# A nanobody against a helical site on a Polyangiaceae DUF4351 protein

An arginine on the target, held by hydrogen bonds from the backbone of the nanobody's CDR3 loop, is the most distinctive residue of this site. The target is a DUF4351 domain-containing protein from Polyangiaceae, possibly one domain of it, and the binder is a 122-residue nanobody (VHH). All structures and binding effects described here come from computation, and none has been measured.

Target sequence: MAWYDICVDAQEWYQQQLEEAEQRGRFKAMARLYGIRLGRPLTEAESANLAQRLDRLGEERVGEVMLTSSPDALARWLSDPAAQ

Starting nanobody sequence: QVQLVESGGGSVQAGGSLRLSCAASGSLFSINLLGWYRQAPGKQRELVAAIVMRTTIVYADFVKGRFTISRDNAKNTVYLQMNSLKPEDTAVYYCKAIEVDESNPVRFYDYWGQGTQVTVSS

Folding the sequences together gives this model.
């Protein structure tokens, strides 16, 4: 069944590509909202930290911080590797 | 240009319920934040609940378990179901939206509704 195995693998690969694109889009949207709150685009370091924070804390907590922090507190939160 | 139309405010006894609605019309780009803030007399405006990135729900700590936010994505309408209302929930409730041009990341538009009064009496 090599032909069927190839077709199934291609469908799984394509589905994985769609999921990865969706995750990238959601990250970009969150980073955009952080940039709006800060009044500037995120630096590369801040973007990397945001991605790590999203993995560790999830979108709900990261969104809450974005919505409720002052701009100065938000920048400090993004730079602090231990921030919760 | 986005217009925000709020409805559902009013007066209710403590323990009662209200449902707020906010319809966003005229959007040209993505609505990346749609939600509710409130301001009581003499206090600063504070988050109540919001839907971020179309699907991620955020609640302020004081609201957890009593209010539920939901969205009809086809209508760009957000709802706030408020149960178990307390006198301290008395405030003007404002709808807020952020519209973002995804093709030009420096362009965003911040909108507030006119506000709707919620009054909870003992």
């Amino acid at each position: 069944m090599a032909w069927y195995d190839i077709c199934v693998d291609a469908q799984e690969w394509y589905q994985q590509q769609l999921e990865e694109a969706e995750q990238r889009g959601r990250f970009k949207a969150m980073a955009r909202l952080y940039g709006i709150r800060l009044g500037r685009p995120l630096t590369e370091a801040e973007s990397a930290n945001l991605a790590q924070r999203l993995d560790r804390l999830g979108e709900e907590r990261v969104g809450e911080v974005m919505l409720t922090s002052s701009p100065d507190a938000l920048a400090r939160w993004l730079s602090d590797p231990a921030a919760q | 240009q986005v217009q925000l139309v709020e409805s559902g405010g009013g007066s209710v006894q403590a323990g009662g319920s209200l449902r707020l609605s906010c319809a966003a019309s005229g959007s040209l780009f993505s609505i990346n934040l749609l939600g509710w803030y409130r301001q009581a007399p003499g206090k600063q405006r504070e988050l109540v609940a919001a839907i971020v990135m179309r699907t991620t729900i955020v609640y302020a700590d004081f609201v957890k378990g009593r209010f539920t936010i939901s969205r009809d994505n086809a209508k760009n309408t957000v709802y706030l179901q408020m149960n178990s209302l307390k006198p301290e929930d008395t405030a003007v409730y404002y709808c807020k939206a952020i519209e973002v041009d995804e093709s030009n990341p420096v362009r965003f538009y911040d909108y507030w509704g006119q506000g709707t009064q919620v009054t909870v009496s003992s």

Numbering runs sequentially along each chain and follows no antibody scheme. The arginine held by CDR3 is target Arg32, which shares a helical stretch with Arg26, Ala29, Met30, Leu33 and Ile36. A second helical stretch of the target supplies Glu59, Glu60, Gly63, Glu64, Met66 and Leu67. CDR2 spans both stretches, while binder Leu33 in CDR1 and Leu47 in the framework rest against target Leu67.

Each mutant is made from, and compared with, the working design, meaning the best design up to that point.

## CDR1 and CDR2 on the helical face

Binder Asn32 in CDR1 only grazes target Ala29 and Leu33. Mutating asparagine 32 to arginine gives a nanobody predicted to bind far more weakly, and the starting sequence remains the working design. No reliable bound arrangement emerges. A long, charged side chain probably fits badly against these nonpolar residues, with the positive target Arg32 close by.

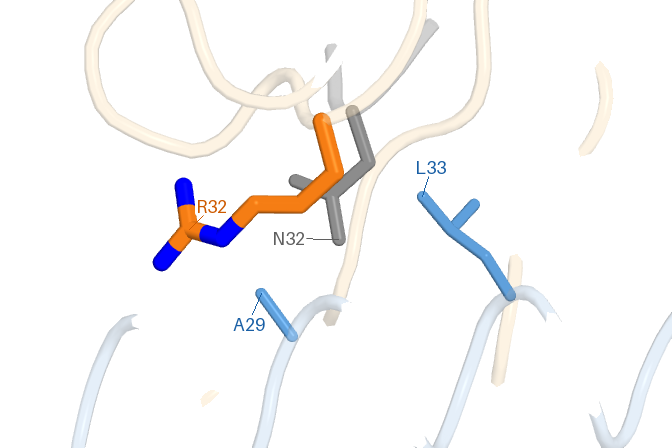
Asparagine 32 to arginine near target Ala29 and Leu33, with the old side chain gray, the new one orange and target residues blue. In every panel, a dashed line is a polar contact in that particular model; the text follows the consensus of the predictions, so the two can differ.

Methionine 53 to leucine changes a CDR2 residue that lies against target Arg26, Ala29, Met30 and Glu59 and hydrogen-bonds to Arg26 through its backbone. The mutant is predicted to bind far more tightly and becomes the working design. Leucine keeps the hydrogen bond and the packing, except against Glu59. Its shorter, branched side chain may fill this largely nonpolar recess with less loss of flexibility than methionine.

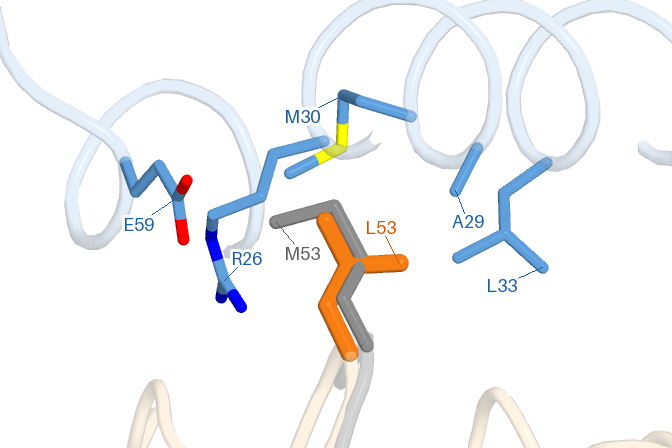
Methionine 53 to leucine among target Arg26, Ala29, Met30, Leu33 and Glu59.

The neighboring binder Val52 makes only glancing contact with target Arg26, Met30, Leu33, Met66 and Leu67. With valine 52 to glutamine, predicted binding is much weaker, and the mutation is dropped. The complex cannot be modelled with confidence. Valine's surroundings are mostly hydrophobic, so a longer side chain would probably crowd them and bury an amide with few hydrogen-bonding partners.

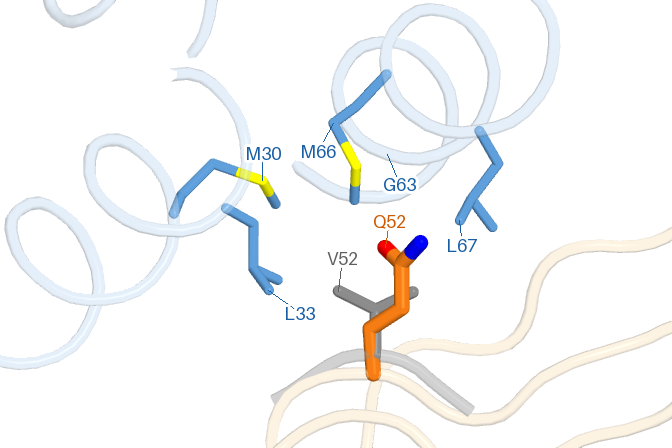
Valine 52 to glutamine, laid onto the earlier design's pose, with target Met30, Leu33, Gly63, Met66 and Leu67.

Leucine 53 to phenylalanine puts an aromatic ring where the binder meets target Arg26, Ala29 and Met30. This mutant is predicted to bind far more weakly, so leucine stays. No dependable pose is found, which suggests that the recess is too small, or the wrong shape, for a rigid ring.

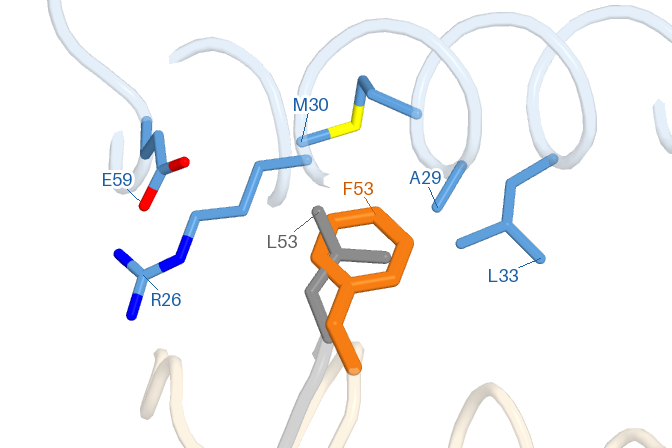
Leucine 53 to phenylalanine with target Arg26, Ala29, Met30, Leu33 and Glu59.

Further along CDR2, Tyr59 just brushes target Glu64. Tyrosine 59 to leucine leaves predicted binding about the same and is not adopted. Leucine is equally peripheral. A backbone hydrogen bond from binder Asp101 to target Arg32 appears elsewhere in the model, without any evident benefit.

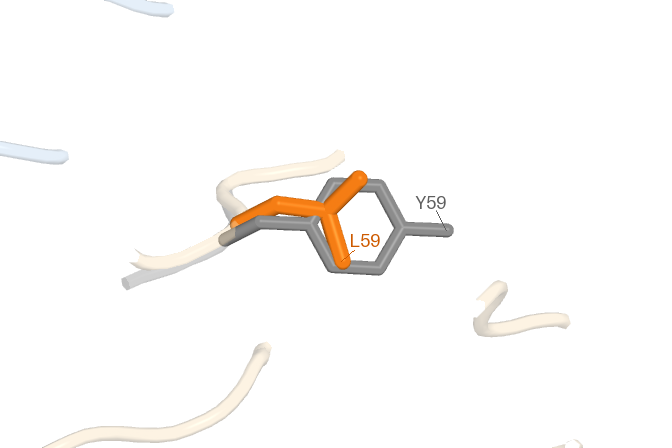
Tyrosine 59 to leucine, with no target residue close enough to be drawn.

Leucine 53 to arginine replaces the binder side chain nestled against target Arg26, Ala29 and Met30. The result is predicted to bind much more weakly and is set aside. The model offers no trustworthy placement of the nanobody. Although target Glu59 is nearby, arginine would probably bring too much length and an unwelcome positive charge to a nonpolar spot beside Arg26.

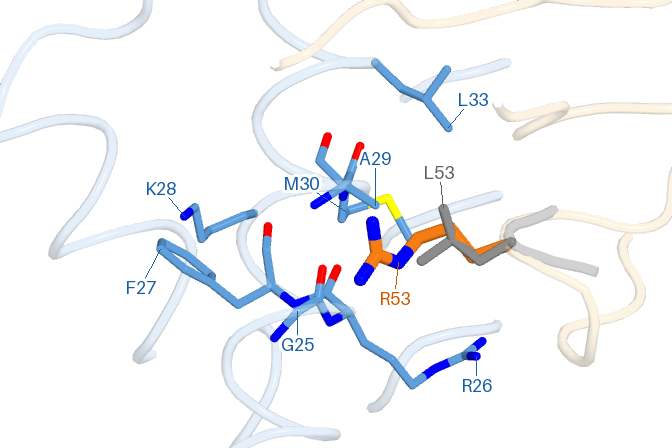
Leucine 53 to arginine, laid onto the earlier design's pose, with the target stretch from Gly25 to Met30 and target Leu33.

Tyrosine 59 to methionine again alters the binder residue that skims target Glu64. Predicted binding is essentially unchanged, and tyrosine is retained. Methionine makes the same faint contact. The similar behavior of these different side chains suggests that this position contributes little to the interface.

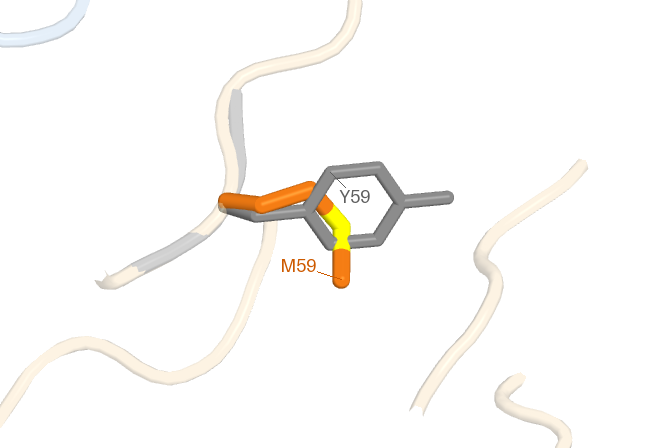
Tyrosine 59 to methionine, with no target residue near enough to appear.

## The Ile36 edge and the Leu67 patch

In CDR3, Phe108 rests on target Ile36. The mutant carrying phenylalanine 108 to tyrosine is predicted to bind more tightly and takes over as the working design. The ring still lies on Ile36, and the hydroxyl has no identified partner on the target, so the contacts do not explain the gain. Tyrosine may suit a partly exposed position by keeping an aromatic face while offering a polar tip to water.

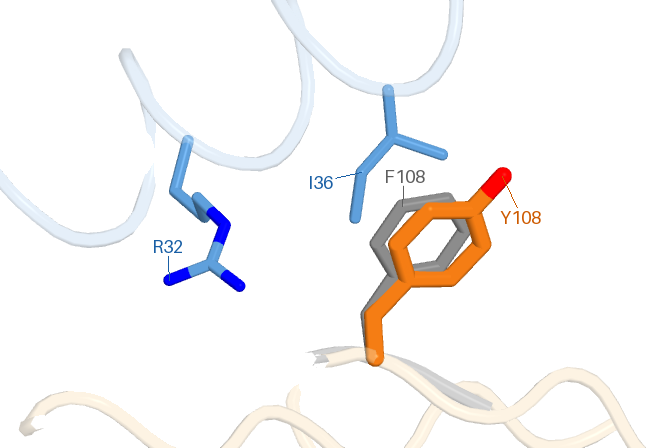
Phenylalanine 108 to tyrosine beside target Arg32 and Ile36.

Tyrosine 108 to arginine exchanges the binder's ring on target Ile36 for a flexible, charged chain. Binding is predicted to be far weaker, and tyrosine stays. Arginine still reaches Ile36, but the backbone hydrogen bonds from binder Asn104, Pro105 and Arg107 to target Arg32 are all lost. Charge repulsion, or loss of the ring's support for the loop, could disturb the hold of CDR3 on that residue.

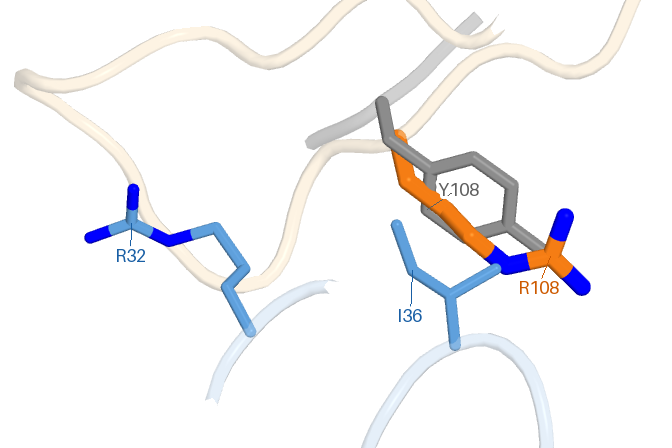
Tyrosine 108 to arginine beside target Arg32 and Ile36.

Binder Leu33 in CDR1 sits against target Leu67. Changing leucine 33 to phenylalanine yields a mutant predicted to bind far more weakly, which is not carried forward. The ring keeps the contact with Leu67, but binder Ile98 no longer packs against the target's own Leu33. The added bulk probably disrupts a closely fitted hydrophobic cluster.

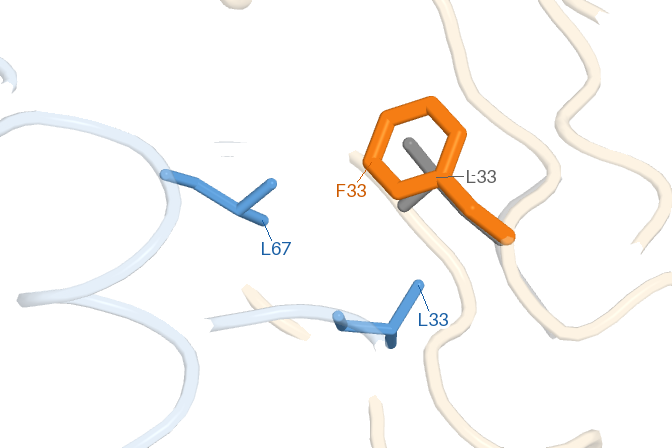
Binder leucine 33 to phenylalanine with target Leu33 and Leu67.

## Between Arg26 and Arg32

Leucine 53 to asparagine places a polar group of similar size in the binder's contact with target Arg26, Ala29 and Met30. The mutant is predicted to bind more weakly, and the working design stands. Asparagine packs only against Ala29, and the hydrogen bonds to Arg26 from this backbone and from binder Thr56 disappear. Binder Val52 gains contact with Met30, apparently without compensating. Suitable size alone seems insufficient at this nonpolar spot.

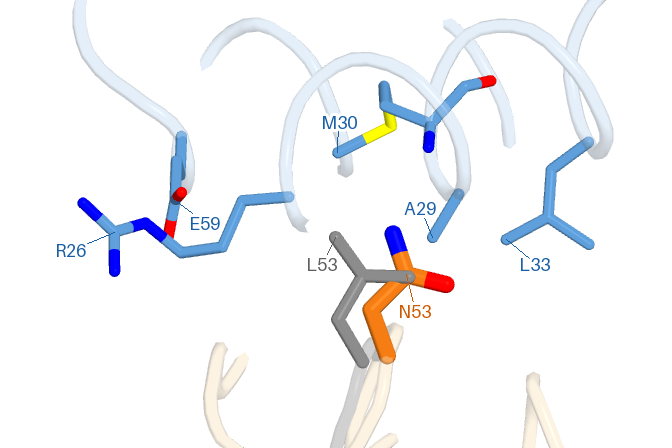
Leucine 53 to asparagine with target Arg26, Ala29, Met30, Leu33 and Glu59.

Leucine 53 to isoleucine shifts the branch point of the side chain facing target Arg26, Ala29 and Met30. The two designs are predicted to bind about equally, so leucine is kept. Isoleucine reproduces the packing and the backbone hydrogen bond, while in CDR3 Val106 takes over from Asn104 as a backbone partner of target Arg32. The recess appears to accept either branched hydrophobic shape.

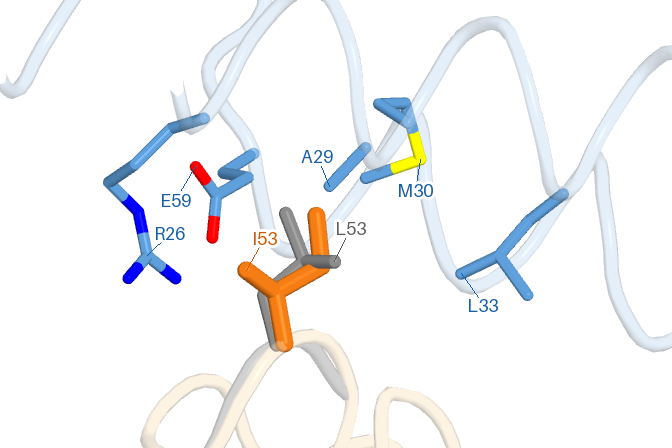
Leucine 53 to isoleucine with target Arg26, Ala29, Met30, Leu33 and Glu59.

In the working design, binder Val106 has only marginal contact with target Arg32. Valine 106 to aspartate makes no appreciable difference to predicted binding and is left out. The aspartate is just as marginal and forms no salt bridge. An opposite charge nearby presumably helps little unless it is aimed at its partner.

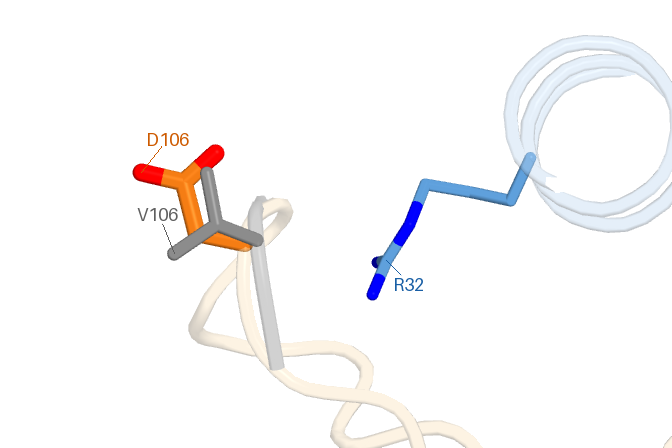
Valine 106 to aspartate near target Arg32.

Binder Asn32 by now lies against target Leu33. With asparagine 32 to phenylalanine, the nanobody is predicted to bind more weakly, and asparagine remains. The ring packs on both Ala29 and Leu33, so the contacts do not account for the decline. Together with the arginine mutant, this suggests that large side chains are poorly accommodated here.

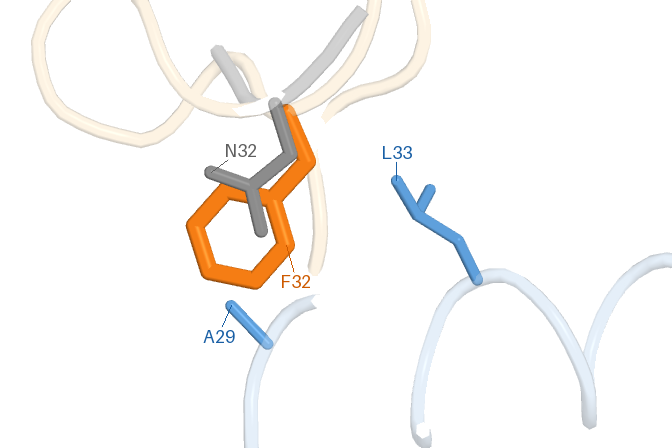
Asparagine 32 to phenylalanine against target Ala29 and Leu33.

Valine 100 to leucine lengthens a CDR3 side chain that leans on target Arg32. This mutant is predicted to bind more tightly and becomes the new working design. Leucine keeps that contact and extends to target Ala29, although binder Asn32 loses its packing against target Leu33. The extra reach probably covers more nonpolar surface along the helix.

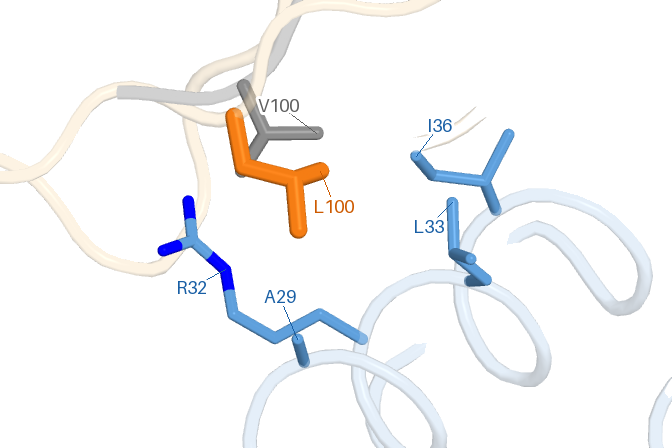
Valine 100 to leucine with target Ala29, Arg32, Leu33 and Ile36.

Binder Pro105 hydrogen-bonds to target Arg32 through its backbone. After proline 105 to aspartate, predicted binding is about as tight as before, and the mutation is not taken up. Aspartate preserves the hydrogen bond and adds a salt bridge to target Lys28. Water may compete with that ion pair, or the loss of proline's rigidity may offset it.

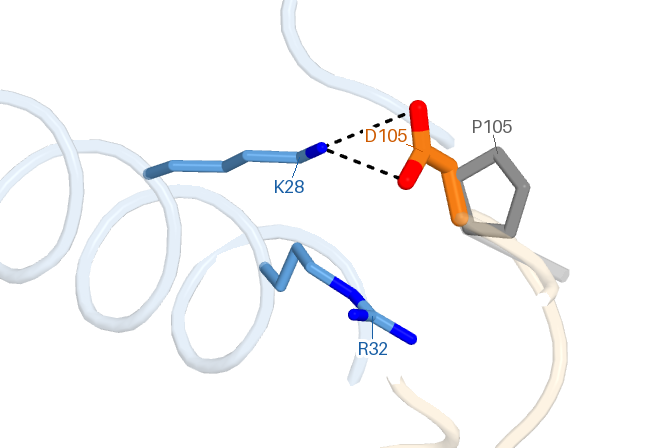
Proline 105 to aspartate near target Lys28 and Arg32.

## The nonpolar strip from Ala29 to Ile36

Leucine 53 to glycine removes the binder side chain that covers target Arg26, Ala29 and Met30. The mutant is predicted to bind far more weakly and is discarded. Glycine keeps no stable contact with the target, and binder Thr55 loses its hydrogen bond to Arg26. Leucine probably both fills the recess and steadies the surrounding loop.

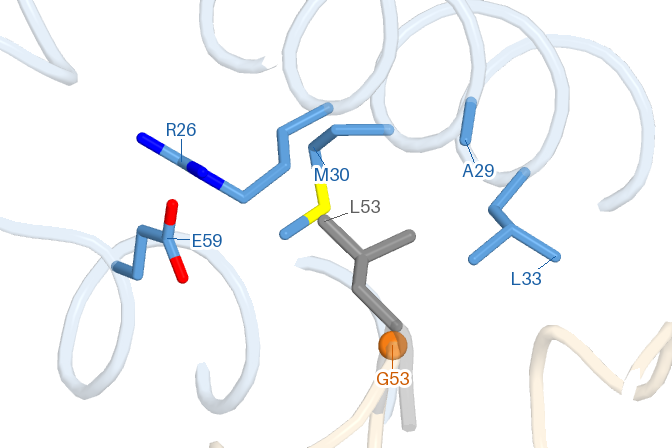
Leucine 53 to glycine with target Arg26, Ala29, Met30, Leu33 and Glu59.

Ile98 in CDR3 presses against target Leu33. Isoleucine 98 to leucine has no clear effect on predicted binding, so isoleucine is retained. Leucine contacts target Ile36 instead, apparently trading one hydrophobic contact for another of similar value.

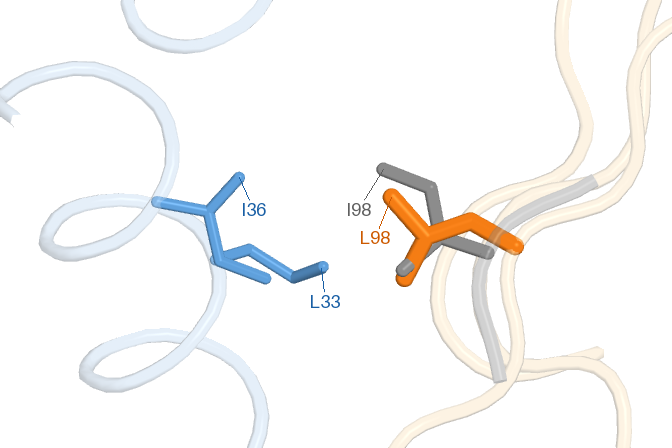
Isoleucine 98 to leucine with target Leu33 and Ile36.

## The assembled interface

The best design overall combines methionine 53 to leucine, phenylalanine 108 to tyrosine and valine 100 to leucine. It is predicted to bind far more tightly than the starting nanobody, and its interface is modelled with confidence.

Final nanobody sequence: QVQLVESGGGSVQAGGSLRLSCAASGSLFSINLLGWYRQAPGKQRELVAAIVLRTTIVYADFVKGRFTISRDNAKNTVYLQMNSLKPEDTAVYYCKAIELDESNPVRYYDYWGQGTQVTVSS

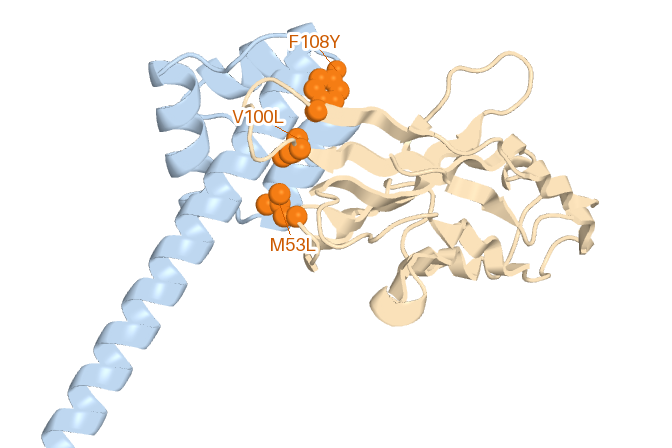
The whole final complex, with the target pale blue, the binder pale orange and the side chains that differ from the start as orange spheres.

## What the target wants from a binder

The predictions favor medium-sized aliphatic side chains along the target's nonpolar strip. Binder position 53, against target Arg26, Ala29 and Met30, does best with leucine or isoleucine. Leucine is preferred to valine at binder position 100, and isoleucine or leucine serves at 98. Binder position 108 favors an aromatic ring on target Ile36, with tyrosine ahead of phenylalanine. Binder Val52 covers target Met30, while binder Leu33, Leu47 and Val58 gather around target Leu67.

The favored models also hold on to the target's arginines. Arg26 bonds to binder Thr55, Thr56 and the backbone of Leu53, and Arg32 to the CDR3 backbone at Asp101, Asn104, Pro105 and Arg107. Tyr59 can be replaced with little predicted effect, and aspartate at binder position 105 or 106 brings no predicted gain.

The predictions argue against arginine at binder positions 32, 53 and 108, phenylalanine at 32, 33 and 53, polar amides at 52 and 53, and glycine at 53. Overall, they favor a close hydrophobic fit that leaves the hydrogen bonds to target Arg26 and Arg32 intact.